The target is a bacterial nicotinamidase-related amidase.

Target sequence: MPAVGAAVLAIDLINPFDFPGAAPLLRETRRVLPNMRRVLRRARTAGVPVIYCNDNFGQWRSDFRSNVDLCAGEGAVGATLVREIVPSPLDYFVLKPKHSAFFETPLRILLNQLGVKRVALIGIAADSCVLNTALDAHIREYEVAVVRDAVASATSARTRRALDLLRTDRPIRVVATRAALRWLGA

Starting binder sequence: MKEIMKEYNIEEIVEFLAEIKEKDPDKLSEELENASSDEDVEDILLEYYVEAASVISEKQDNGEKISEDIINKLSEDAKKILDVDLF

Co-folded model of the target and the binder:
């Protein structure tokens, strides 16, 4: 068994970017994309599990692979971005119906089976699904880090406000990519 | 010696990034001097370039006009040095 059980939770990275207000989010996500890619690559190389926690977008008959193909497909608005952060064959996935990756999903069961006690969050949106997942992980007594330069919201101000809230009155780490990777053992 | 530090004018990069972030350049200079490999230099620079882009985005969201020359130089430097697209 590894001495420290850690995982990366990649929140809503497989995204169609086709809803009202998506353009600002896509732009902000592109800015942090290099760090998202760095975290994913380093985690995989170090044997740290990567778990894609992705909204099903109300498509209860769909599956995660179909969603990846659609969002990375020719003509999809964000395809060039999504293609740069598609899952590796050894990555895990969890489809979520709501904001938090823990809400009504098997994520906690998966994390227990993997022996995970530490989770680092990357993804979108920092003030929505990332925020809710971080709080749920904290309540469930995981050690939590949010990678501040690998999360995005529709504006940088919204990201800053979400990160400020997470720093307040609780031991959720808000750290940059380099510190997060050291914390993960990657 | 790190090849990136030989190929590029590190002092100019440090001053440029520090000006955008309105922060003391000495910390970045020290981190780069203490870096042990090109990969370490790339990691440090990537962090600083992404932070600089975030500062610009926040200023634009607050209604501040940012010189196109600054945006272009950030974009060109990141592409040239790190092979990344910031904007």
């Amino acid at each position: 068994m590894p001495a420290v059980g850690a995982a990366v939770l990649a929140i809503d990275l497989i995204n169609p970017f086709d809803f009202p207000g998506a353009a600002p989010l896509l732009r902000e996500t592109r800015r942090v994309l290099p760090n998202m890619r760095r975290v994913l690559r380093r985690a995989r190389t170090a044997g740290v599990p990567v778990i894609y926690c992705n909204d099903n977008f109300g498509q209860w008959r769909s599956d995660f692979r179909s969603n990846v193909d659609l969002c990375a497909g020719e003509g999809a608005v964000g395809a060039t971005l999504v293609r740069e952060i598609v899952p590796s064959p050894l990555d895990y996935f969890v489809l979520k119906p709501k904001h938090s990756a823990f809400f009504e999903t098997p994520l906690r069961i998966l994390l227990n089976q993997l022996g995970v006690k530490r989770v680092a969050l990357i993804g979108i949106a920092a003030d929505s699904c990332v925020l809710n997942t971080a709080l749920d992980a904290h309540i469930r007594e995981y050690e939590v880090a949010v990678v501040r330069d690998a999360v995005a919201s529709a504006t940088s101000a919204r990201t800053r406000r979400a990160l400020d809230l997470l720093r307040t009155d609780r031991p959720i780490r808000v750290v940059a990519t380099r510190a997060a990777l050291r914390w993960l053992g990657a | 010696m790190k090849e990136i530090m030989k190929e590029y004018n590190i002092e100019e990069i440090v001053e440029f990034l520090a000006e955008i972030k309105e922060k003391d350049p000495d910390k970045l200079s020290e981190e780069l001097e203490n870096a042990s490999s090109d990969e370490d230099v790339e990691d440090i620079l990537l962090e600083y370039y992404v932070e600089a882009a975030s500062v610009i985005s926040e200023k634009q969201d607050n209604g501040e006009k940012i010189s196109e020359d600054i945006i272009n130089k950030l974009s060109e430097d990141a592409k040239k040095i790190l092979d990344v697209d910031l904007f």

Every structure and outcome here is a computational prediction, and none has been tested by experiment.

Binder L46, in the fourth helix, rests against the target's P34. Does predicted binding go down with L46A? No, it rises sharply, and this design becomes the running best. The alanine only grazes the target's P34, N35 and R38. Binder E42 gains a salt bridge to R38, binder E47 packs against the target's R178 and hydrogen-bonds to its backbone, and binder D61 no longer crowds the like-charged target E28. The smaller side chain probably lets the whole helix settle more comfortably.

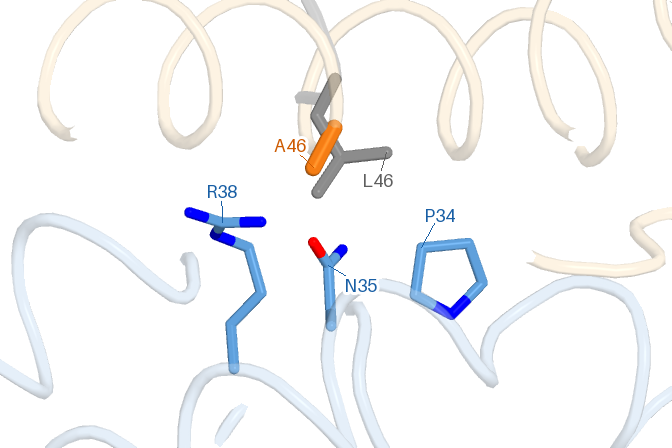
L46A beside target P34, N35 and R38, with the old side chain gray, the new one orange and target residues blue. In every panel, a dashed line is a polar contact in that particular model; some don't hold up in repeat predictions, and the text doesn't count them.

One turn along, binder V50 lies against target V32, P34 and N35, while V84, in the binder's tail loop, meets L33 and P34. Which direction does predicted binding move with V50T and V84I? Steeply downward, so neither is kept. No reliable pose emerges, and this design cannot tell us which replacement is responsible.

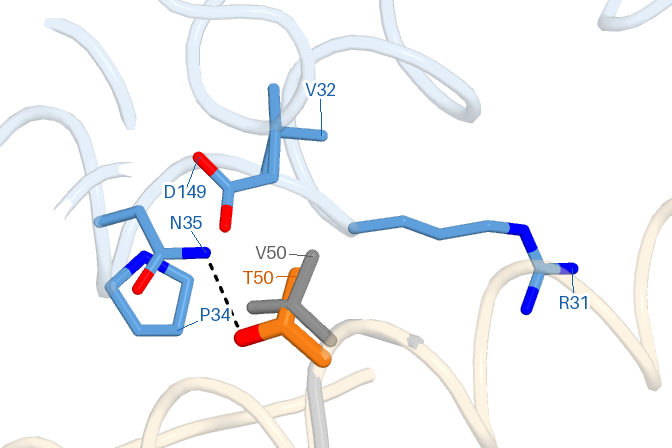
V50T with target R31, V32, P34, N35 and D149.

Does V84I alone, at that same contact with target L33 and P34, make a better or a worse binder? A much worse one, by prediction. Again the binder finds no dependable placement. Isoleucine adds just one carbon, so the fit may be tight in this version of the binder.

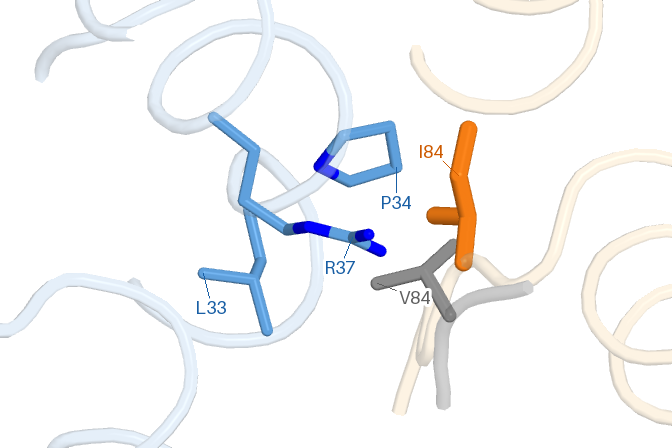
V84I overlaid on the earlier design's pose, near target L33, P34 and R37.

Binder E51 has no lasting target contact in the running best, unlike its neighbor V50 on target V32, P34 and N35. Does predicted binding fall with V50T and E51D? Yes, a long way. T50 keeps V32 and hydrogen-bonds to N35 but leaves P34, and binder E47 loses its bond to the R178 backbone. D51 sits near the target's D149, where repulsion may add to the cost.

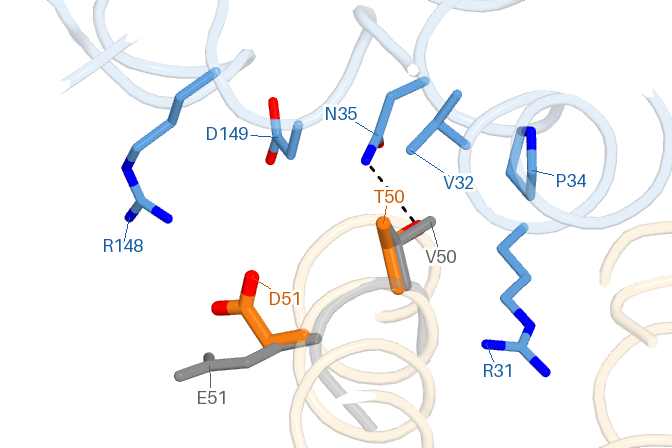
V50T and E51D with target R31, V32, P34, N35, R148 and D149.

Binder I56, also in the fourth helix, only brushes target R31. Where does predicted binding go when I56V accompanies V50T? Far downward. V56 has no steady contact, and T50 again gives up P34 while bonding to N35. Binder D43 gains packing on target R38, but E47 loses its backbone bond to R178. A new hydrogen bond evidently does not guarantee a better interface.

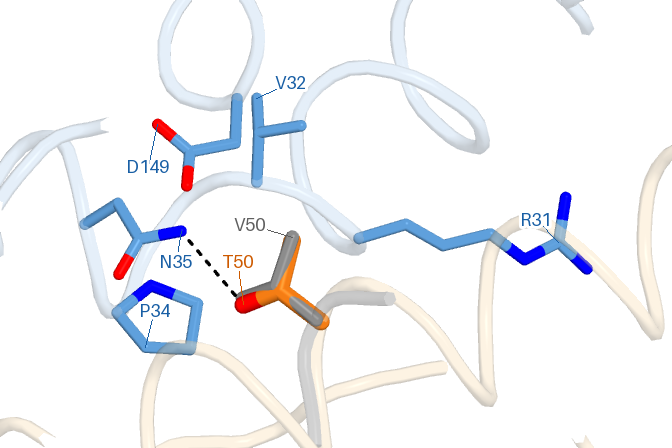
V50T among target R31, V32, P34, N35 and D149.

At the binder's tip, L86 leans on target R31 and P34, and F87 on R31. Do L86Y and F87I together make a better or a worse binder? A far worse one in the prediction, with no trustworthy pose. Both side chains change shape, which may spoil the tail's fit, though we cannot separate their effects.

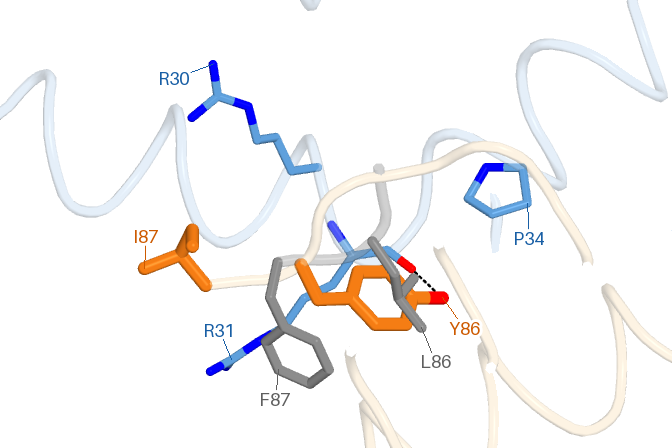
L86Y and F87I near target R30, R31 and P34.

Return to binder V50 and its contacts with target V32, P34 and N35. Does V50S lower predicted binding? Yes, greatly, and no convincing pose remains. Serine lacks both of valine's methyl groups, so it probably offers too little surface to this patch.

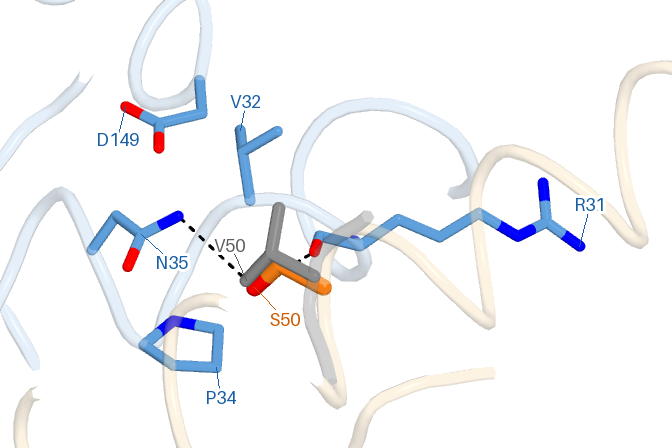
V50S with target R31, V32, P34, N35 and D149.

Neither L17, in the binder's second helix, nor S54, in its fourth, holds a steady target contact. Which way does predicted binding move with L17I and S54M? Upward, and both replacements join L46A in the running best. I17 stays off the interface, while M54 reaches target V32 and D149. Binder D43 also packs on R38, although E51 now sits near the like-charged D149 and E47 loses its bond to the R178 backbone. Methionine's long, flexible side chain plausibly fills unused space, but a contribution from I17 cannot be excluded.

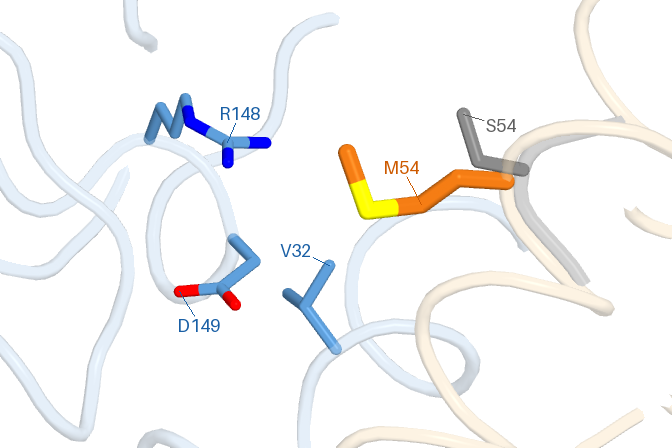
S54M with target V32, R148 and D149.

Binder V84 now touches target R37 as well as L33 and P34. Does V84I make this running best better or worse? Much worse, the prediction says, and the pose is again unreliable. The two new replacements are not enough to make isoleucine acceptable here.

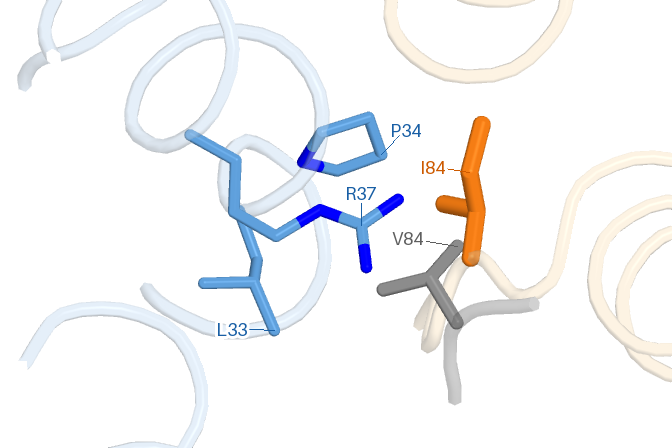
V84I laid over the earlier design's pose, beside target L33, P34 and R37.

Binder V50 still sits on target V32, P34 and N35. Does V50T by itself reduce predicted binding? Yes, it does. T50 keeps V32 and N35, but both it and binder V84 lose touch with P34. Thinner nonpolar cover over that proline is a likely reason.

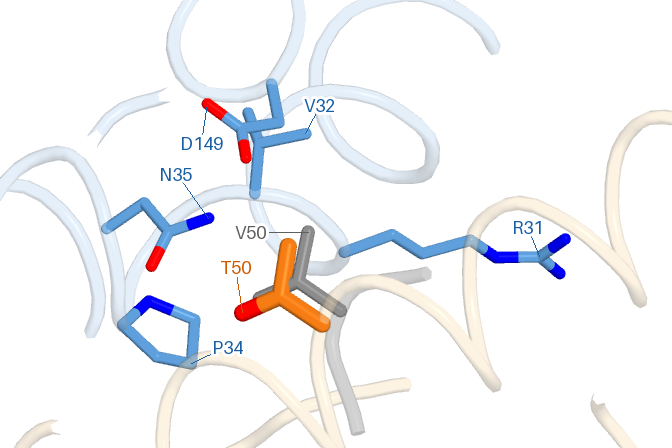
V50T alongside target R31, V32, P34, N35 and D149.

Binder V14, in the second helix, makes no regular contact with the target. Which direction does predicted binding take with V14I? Sharply downward, leaving no credible pose. The contacts do not explain this; the extra bulk might disturb the binder's own fold.

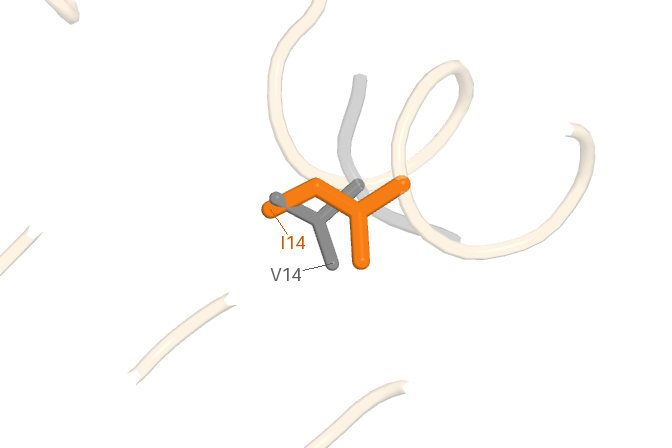
V14I overlaid on the earlier design's pose, with no target residue close enough to show.

Binder S57 hydrogen-bonds to target E28 and R31, and L86 lies on R31 and P34. Is the binder better or worse with S57H and L86D? It is predicted to be far worse, with no settled placement. Histidine may be too large for the serine's spot, and aspartate puts a charge where a nonpolar side chain fitted. Either could be responsible.

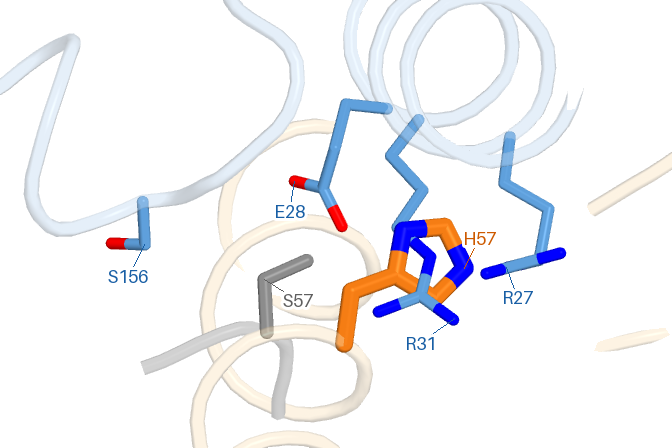
S57H laid over the earlier design's pose, near target R27, E28, R31 and S156.

Binder I44, in the fourth helix, skims target R178, and L82, in the fifth, makes a backbone hydrogen bond with R37. Does predicted binding drop with I44G and L82T? Yes, it drops. G44 still skims R178, and T82 keeps the bond and adds packing on P34. Binder E47 regains the R178 backbone and E51 pairs with target R148, but binder K21 comes near that same positive arginine. Binder Q60, D61 and D83 lose hydrogen bonds to target R31, A157 and R37, respectively. These losses, perhaps with glycine loosening the helix, seem to outweigh the gains.

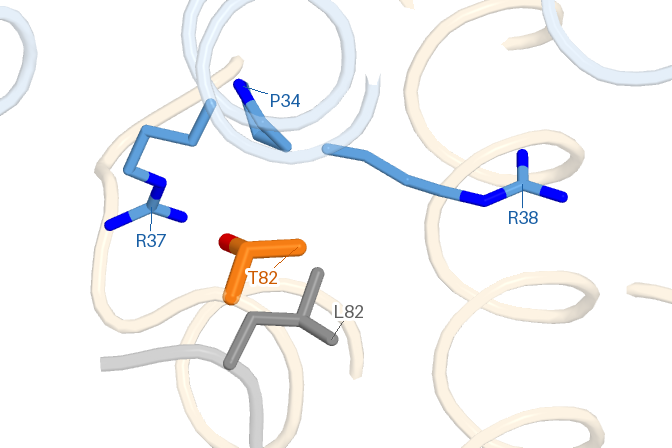
L82T with target P34, R37 and R38.

Take binder L82 again, bonded to target R37, together with L86 on R31 and P34. Where do L82F and L86K send predicted binding? A long way down. The binder adopts a different pose, with F82 against target L131 and N132 and making a backbone hydrogen bond with H99, while K86 just grazes R158. Lysine may be unwelcome near R31, though the pair leaves the cause open.

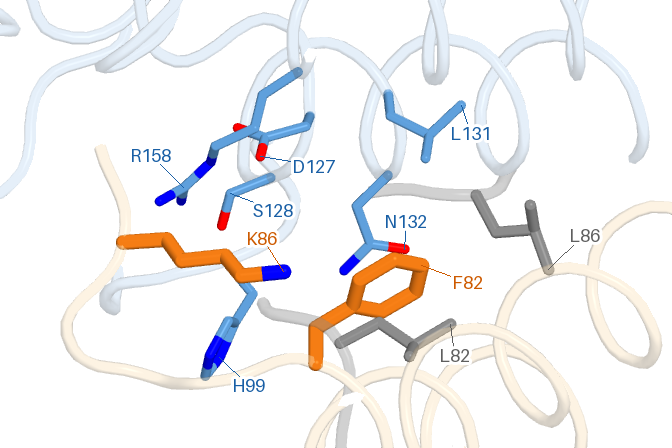
L82F and L86K, with the old binder overlaid on the new pose, near target H99, D127, S128, L131, N132 and R158.

Binder S67 lies in a loop with no stable target contact. Does S67A give a better or a worse binder? A much worse one, as modelled. A67 also stays clear of the target, yet binder L82 loses its backbone bond with R37. The serine may help position the following helix, but the contacts do not show how.

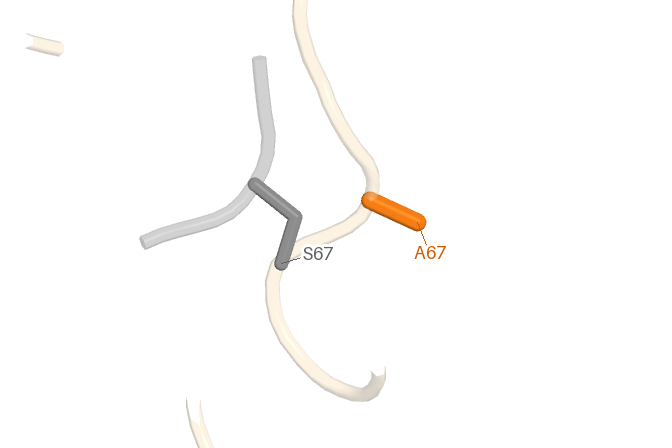
S67A, with no target residue near enough to draw.

Binder D43, in the fourth helix, packs on target R38 and forms salt bridges with R38 and R42. Does predicted binding go down with D43K? Yes. The pose changes, and K43 holds no steady contact. Reversing the charge beside these arginines probably turns attraction into repulsion.

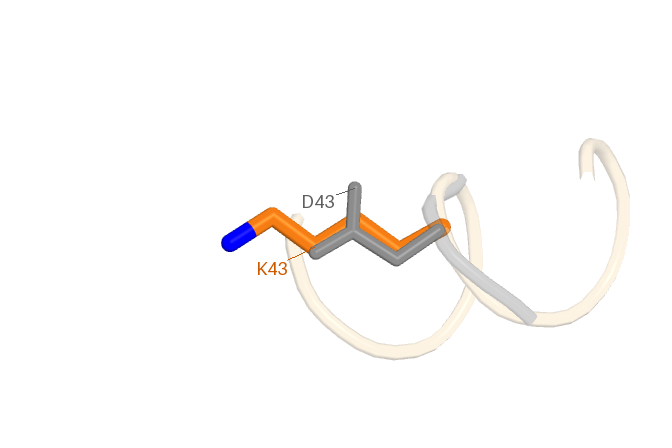
D43K, with the old binder overlaid on the new pose and no target residue close enough to show.

Binder E15, in the second helix, has no lasting target contact, while D61, in the fourth, rests on target S156 and hydrogen-bonds to the A157 backbone. Which way does predicted binding move with E15P and D61E? Far downward, with no reliable pose. Proline tends to break helices, and the longer glutamate may overshoot the backbone bond; we cannot say which matters more.

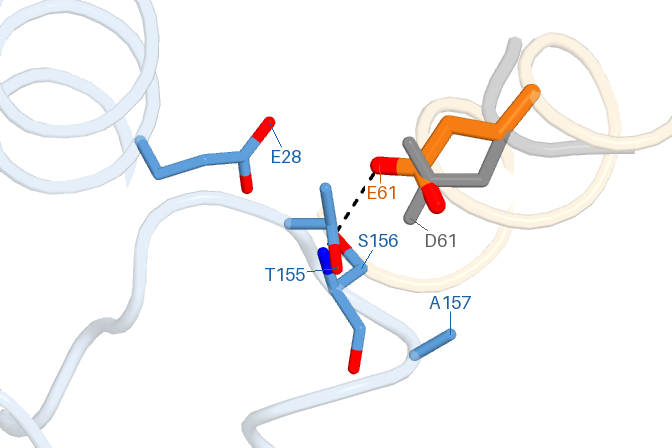
D61E with target E28, T155, S156 and A157.

In the running best, binder V50 touches target V32, P34 and N35, and V84 touches L33, P34 and R37. Do V50T and V84I together make it a better or a worse binder? A better one, by prediction, and both are kept. T50 holds V32 and N35, while I84 retains all of the valine's partners. Binder E39 gains packing on target R41, and E47 gains a salt bridge to R38 as D43 loses its own. Binder D83 also loses its backbone bond with R37.

Perhaps the larger isoleucine maintains the cover on P34 that threonine gives up. Yet each replacement hurts alone, and the same pair does badly before L17I and S54M are present, so the benefit appears to depend on the whole combination.

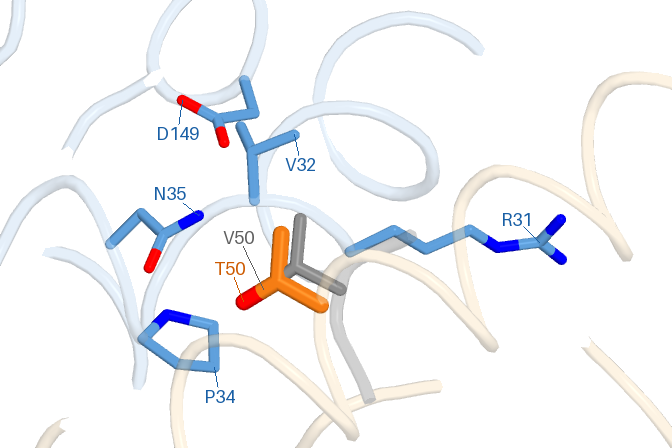
V50T surrounded by target R31, V32, P34, N35 and D149.

This last design is the best overall. It carries L17I, L46A, V50T, S54M and V84I, has a confidently modelled interface, and is predicted to bind far better than the start.

Final binder sequence: MKEIMKEYNIEEIVEFIAEIKEKDPDKLSEELENASSDEDVEDILAEYYTEAAMVISEKQDNGEKISEDIINKLSEDAKKILDIDLF

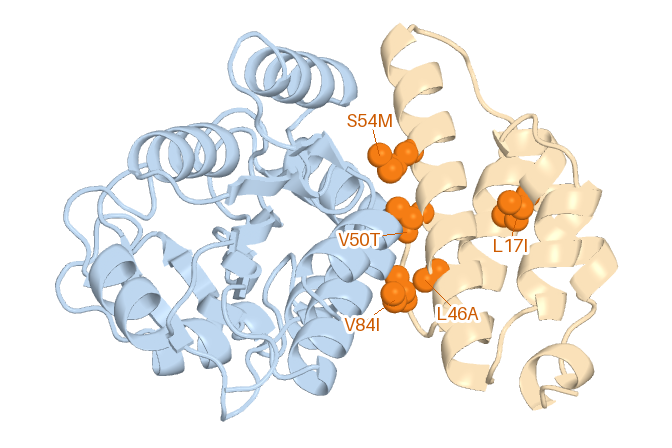
The final complex, with the target pale blue, the binder pale orange and side chains that differ from the start as orange spheres.

What, then, does this target want? The predictions favor a binder whose fourth helix and tail fit closely around the target stretch from R31 to R38. That means a small alanine at binder position 46 beside P34 and, probably, a long nonpolar methionine at 54 reaching V32. Positions 50 and 84 are best chosen together: valine at both, or threonine with isoleucine once I17 and M54 are present. In the tail, L86 and F87 supply nonpolar cover for R31, with L86 also on P34.

Around that core, the predictions favor acidic binder residues facing target arginines: E31 and E47 at R178, E47 also at R38, E39 and D43 at R41, D43 also at R42, and E58 at R160. Binder S57, Q60 and D61 provide hydrogen bonds to target E28, R31 and the A157 backbone, and L82 makes a backbone bond with R37.

They disfavor lysine at binder position 43, serine at 50, and either V50T or V84I alone. Every design that replaces L86 also fares badly, though always with a second replacement present. Even mild changes away from the interface, such as V14I and S67A, can carry a large predicted cost.